# Designing a nanobody against UPF0215 protein DRO36_02285

The target is UPF0215 protein DRO36_02285 from a Candidatus Bathyarchaeota archaeon.

Target sequence: MWCCFCSSSRKIWVENLSFFRLHGVKREIRVVGIDDGNFFLRGVGKVNLVGVVFRGGEWVDGVLRTKIDVDGFDATKKIVKMVRESNHYGQIRVLMLTKICFGRSNIVDVEKVFRGVKRPVIVFMRKPLNMGRLKLRVKDTKNETEKLRVLENLKKEFLRIGKDFWMLLFGVERFDAEKILEITLKNTLPEPLRVARLVALSLNRLKT

Starting nanobody, numbered sequentially along its chain: EVQLVESGGGLVQAGGSLRLSCVASGITSLKENMAWYRQPPGNERDWVATIIDNIRVYADSVKGRFTVSRDNAKNTLYLQMNSLEPEDTATYYCWDIDDDIWGQGTLVTVSS

Every structure and binding outcome here is a computer prediction, not a measurement.

## Thr50Ser, Tyr58Trp and Asp100Gly

The binder's Thr50 and Tyr58 (CDR2) and Asp100 (CDR3) graze the target's Val199, Val63 and Arg205, respectively. Assume all three mutations are introduced. Is binding predicted to drop?

Yes, steeply. The candidate has no reliable pose, and no single mutation can be blamed. The starting design remains the incumbent, the best so far.

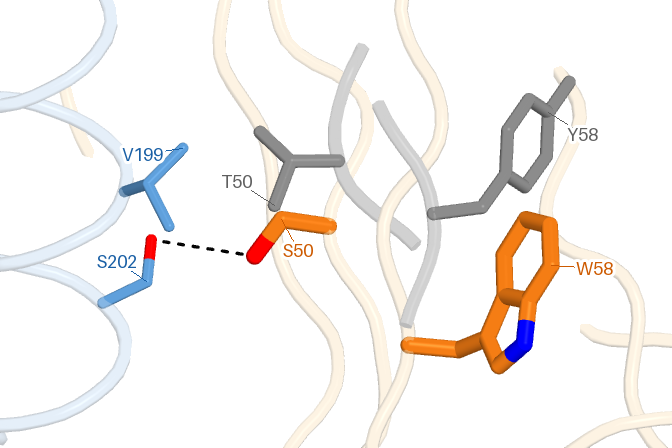
Thr50Ser and Tyr58Trp with target Val199 and Ser202, showing old side chains in gray, new ones in orange and target residues in blue. In every panel, a dashed line is a polar contact in that particular model; only those that persist from model to model count as bonds in the text.

## Lys31Leu

Lys31, in CDR1, makes no lasting contact with the target. Is leucine expected to enhance or reduce affinity?

Neither is expected, so the incumbent stays. The modelled pose changes, but leucine also finds no steady partner, suggesting that this side chain matters little.

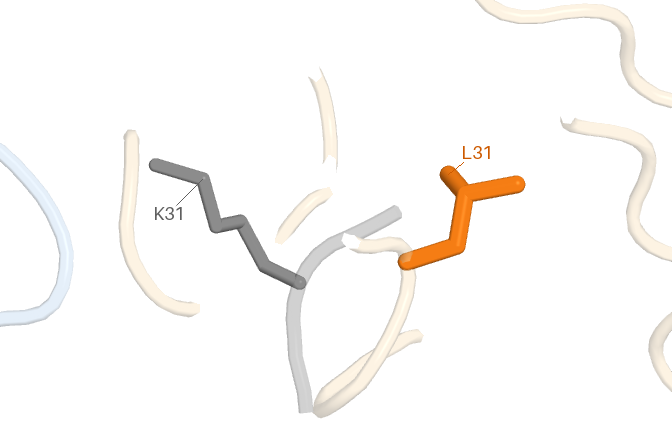
Lys31Leu, with no target residue near enough to draw.

## Val57Thr

Val57, in CDR2, rests against the target's Val60 and Val63. Would threonine hurt how the binder sticks?

Yes, it is predicted to hurt badly, leaving no convincing pose. Threonine has valine's shape but trades a methyl for a hydroxyl, which probably lacks a partner on this hydrophobic surface.

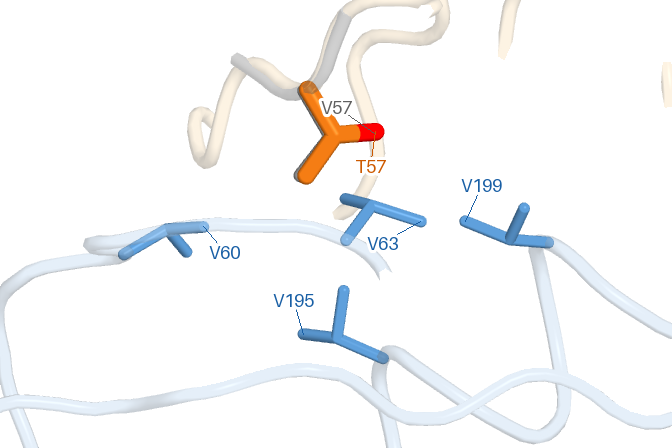
Val57Thr beside target Val60, Val63, Val195 and Val199.

## Trp95Leu

Trp95, at the base of CDR3, lies against the target's Ser202 and Arg205. Is it true, as a colleague might think, that the leucine candidate binds more poorly?

The prediction says so, and the pose becomes uncertain. Leucine likely cannot replace the broad aromatic face that tryptophan offers an arginine.

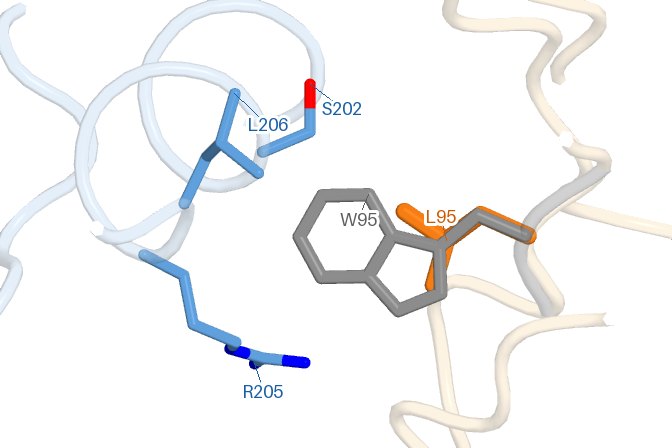
Trp95Leu near target Ser202, Arg205 and Leu206.

## Ile55Leu

Ile55, in CDR2, touches the target's Phe54 and Val195. Does the leucine candidate bind more tightly than the incumbent?

Yes, it is predicted to, and it becomes the incumbent. The pose shifts and Leu55 settles on Val60 and Val63. The binder's Thr50 gains a hydrogen bond to Ser202, while its Tyr37 loses hydrogen bonds to the Ser202 side chain and Leu203 backbone. Its Asp53 also approaches the like-charged Glu191. Leucine's branching may suit the valine pair, though the whole rearrangement could contribute.

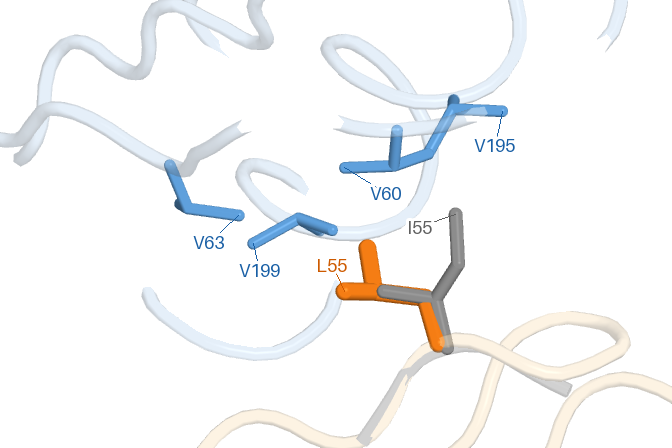
Ile55Leu among target Val60, Val63, Val195 and Val199.

## Ile52Leu

Ile52, in CDR2, leans on the target's Leu198. Suppose it too becomes leucine. Is binding predicted to drop?

Yes, sharply, with no dependable pose. Size and hydrophobicity are unchanged, so isoleucine's branch near the backbone probably matters for the fit or the loop's shape.

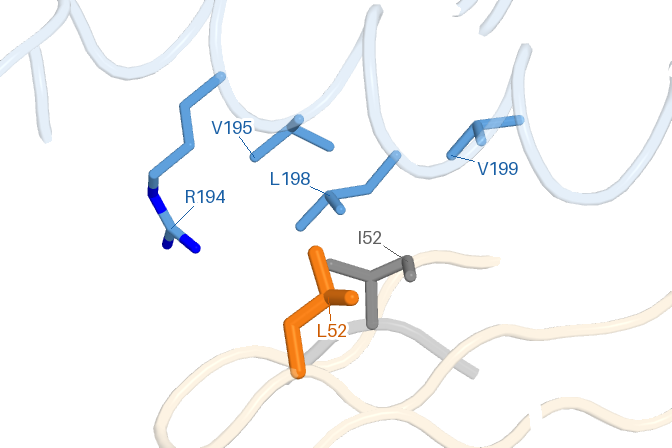
Ile52Leu facing target Arg194, Val195, Leu198 and Val199.

## Leu55Tyr, Val57Asn and Trp95Phe

In the incumbent, Leu55 covers the target's Val60 and Val63, Val57 now meets Val199, and Trp95 contacts Ser202 and Arg205. Is this combination expected to enhance or reduce affinity?

It is expected to reduce it greatly, and no credible pose emerges. A polar residue at 57 echoes Val57Thr, but the three effects cannot be separated.

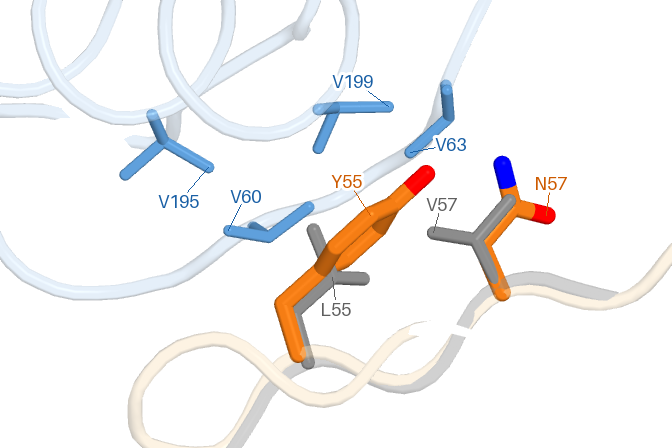
Leu55Tyr and Val57Asn near target Val60, Val63, Val195 and Val199.

## Ala35Asn

Ala35, at the end of CDR1, only brushes the target's Ser202. Would asparagine hurt binding?

Yes, the predicted harm is severe, and the pose is unreliable. Light contact need not mean spare room: a larger, polar side chain may crowd this spot.

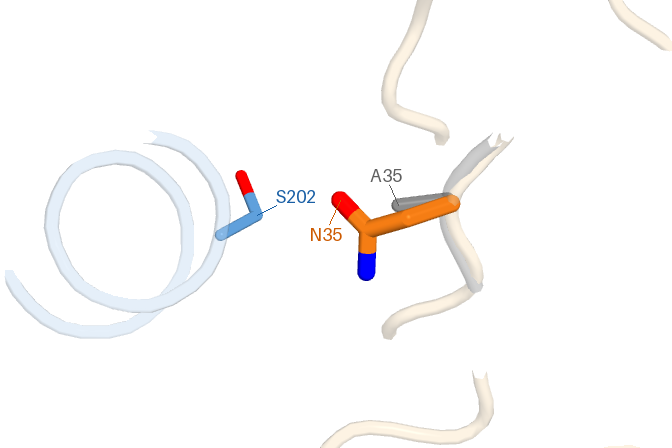
Ala35Asn beside target Ser202.

## Leu55Ala

Leu55 sits on the target's Val60 and Val63. Is the colleague justified in thinking that alanine binds more poorly?

Yes, far more poorly in the model. The binder docks differently, with Ala55 against Leu198. A lone methyl is probably too short to cover the valine pair.

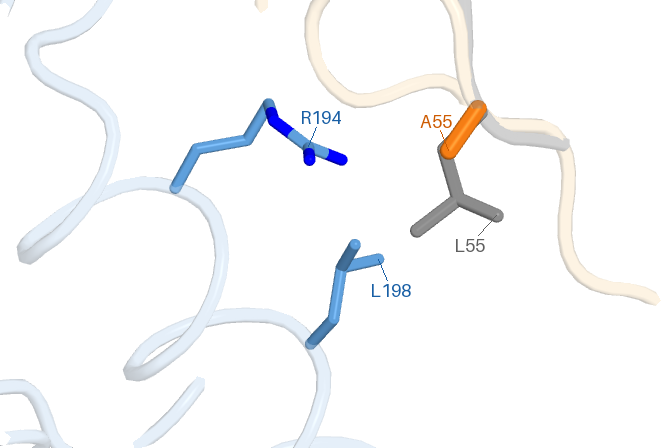
Leu55Ala with target Arg194 and Leu198.

## Thr50Phe

Thr50 nestles against the target's Ser202 and hydrogen-bonds to it. Does the phenylalanine candidate bind more tightly?

No, it is predicted to bind much less tightly. Phe50 touches Val199 and Ser202 but cannot make the hydrogen bond. The pose shifts, separating Leu55 from the target's Val63 and Ile97 from its Leu201. New contacts, including a salt bridge from binder Asp46 to target Arg65, apparently do not compensate for accommodating the bulky ring.

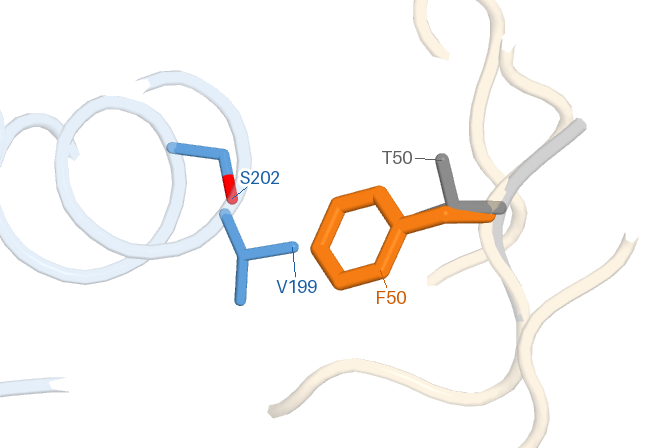
Thr50Phe against target Val199 and Ser202.

## Asn33Gln, Thr50Asp and Ile52Gly

Asn33, in CDR1, skims the target's Leu198, Ile52 presses on that same leucine, and Thr50 bonds to Ser202. With all three mutated, is binding predicted to drop?

Yes, heavily, and no trustworthy pose remains. Losing the side chain at 52 and placing a charge at 50 are both plausible causes, but neither is isolated.

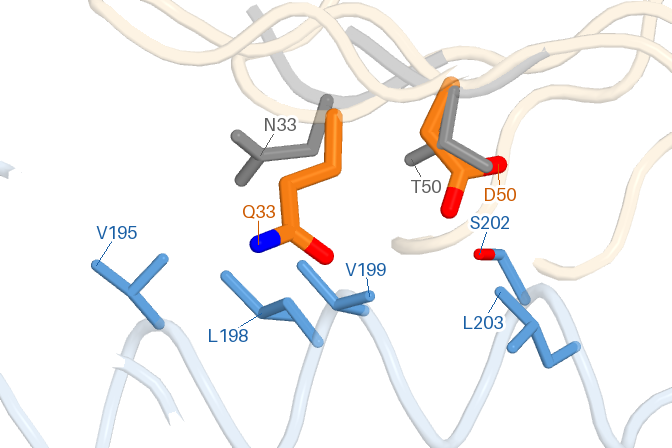
Thr50Asp and Asn33Gln near target Val195, Leu198, Val199, Ser202 and Leu203.

## Val57Ile

Val57 contacts the target's Val199. Is isoleucine expected to enhance or reduce affinity?

It is expected to enhance it, and this candidate becomes the incumbent. Ile57 keeps the Val199 contact, and the binder's Ile52 now reaches that valine too. The extra carbon likely fills out the hydrophobic cluster, consistent with polar threonine faring poorly here.

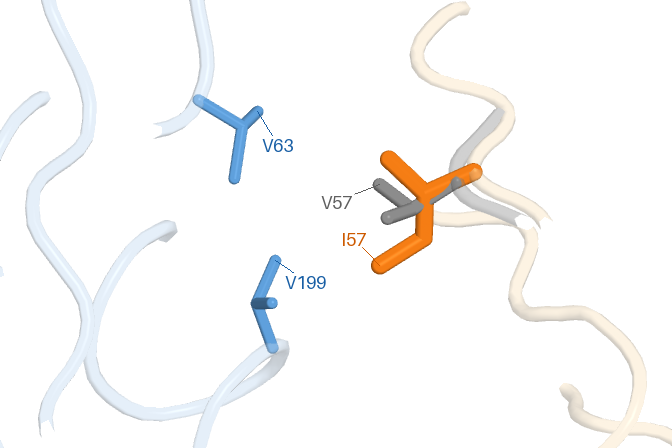
Val57Ile beside target Val63 and Val199.

## Glu32Asn

Glu32, in CDR1, has no steady partner on the target. Would asparagine hurt binding?

No, it is actually predicted to help, and the mutation is kept. Asn32 has no steady partner either, so the contacts do not explain the gain.

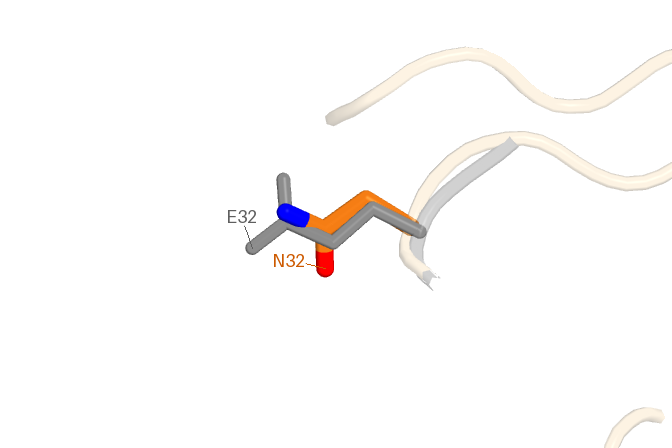
Glu32Asn, with no target residue near enough to draw.

## Leu30Ser, Arg56Lys and Asp99Asn

Leu30 (CDR1), Arg56 (CDR2) and Asp99 (CDR3) all lack lasting target contacts. Is the colleague's suspicion of weaker binding borne out for this candidate?

No, it is predicted to bind more strongly, and all three mutations carry forward. None of the new residues engages the target steadily, and Ile52 loses its contact with the target's Val199. The cause is unclear, and the credit belongs to the set.

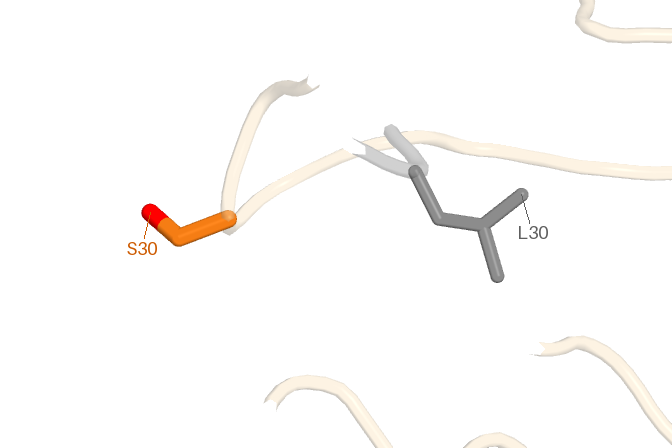
Leu30Ser, with no target residue near enough to draw.

## Ala35Glu

Ala35 still only grazes the target's Ser202. Does the glutamate candidate bind more tightly than the incumbent?

No, far less tightly, according to the prediction. Glu35 touches Leu201 and forms a salt bridge with Arg205, but in a different pose. As with asparagine, the original arrangement probably cannot accommodate a larger, polar side chain.

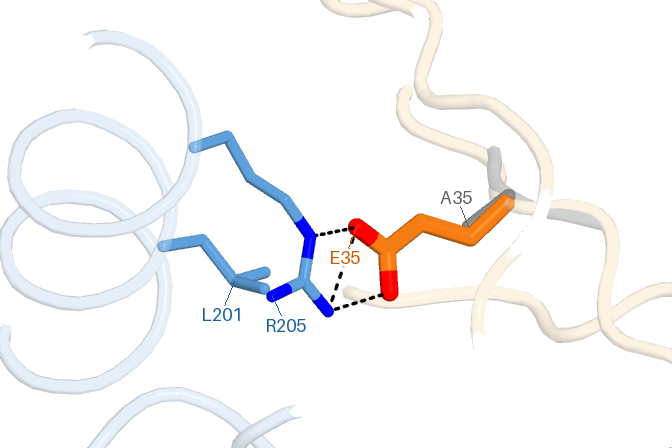
Ala35Glu with target Leu201 and Arg205.

## What this target wants

The best design carries Leu30Ser, Glu32Asn, Ile55Leu, Arg56Lys, Val57Ile and Asp99Asn. It is predicted to bind far better than the starting nanobody, with a confidently modelled interface.

Final sequence: EVQLVESGGGLVQAGGSLRLSCVASGITSSKNNMAWYRQPPGNERDWVATIIDNLKIYADSVKGRFTVSRDNAKNTLYLQMNSLEPEDTATYYCWDIDNDIWGQGTLVTVSS

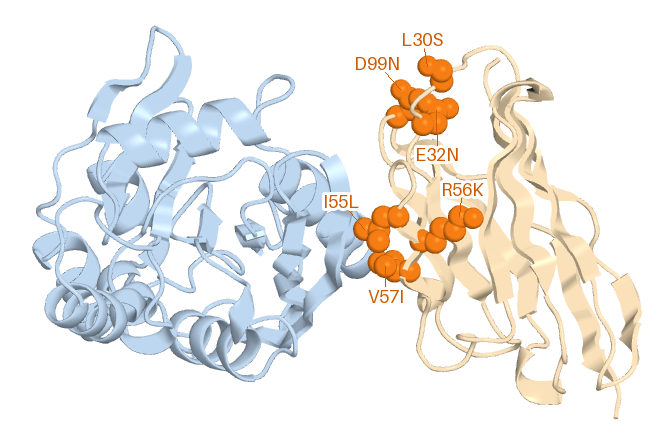
The final complex, with the target in pale blue, the binder in pale orange and mutated side chains as orange spheres.

The predictions favor carefully shaped aliphatic side chains in CDR2: Ile52 on the target's Val195 and Leu198, Leu55 on Val60 and Val63, and Ile57 on Val199. They also favor a small Ala35 and a hydrogen-bonding Thr50 beside the target's Ser202, with a broad Trp95 across Leu201, Ser202 and Arg205.

Other modelled contacts are not probed individually. The binder's Tyr37 bonds to the Ser202 backbone and joins Arg45 and Trp102 around Leu206, while Trp47 covers Leu203 and Ile97 meets Leu201. Asp53 and Asp100 form salt bridges with the target's Arg194 and Arg205, although Asp53 also lies near Glu191.

The predictions argue against polarity at binder position 57, bulk at 50, larger polar residues at 35, and smaller side chains at 55 or 95. Nor do they treat leucine and isoleucine as interchangeable: the swap helps at 55 and hurts at 52.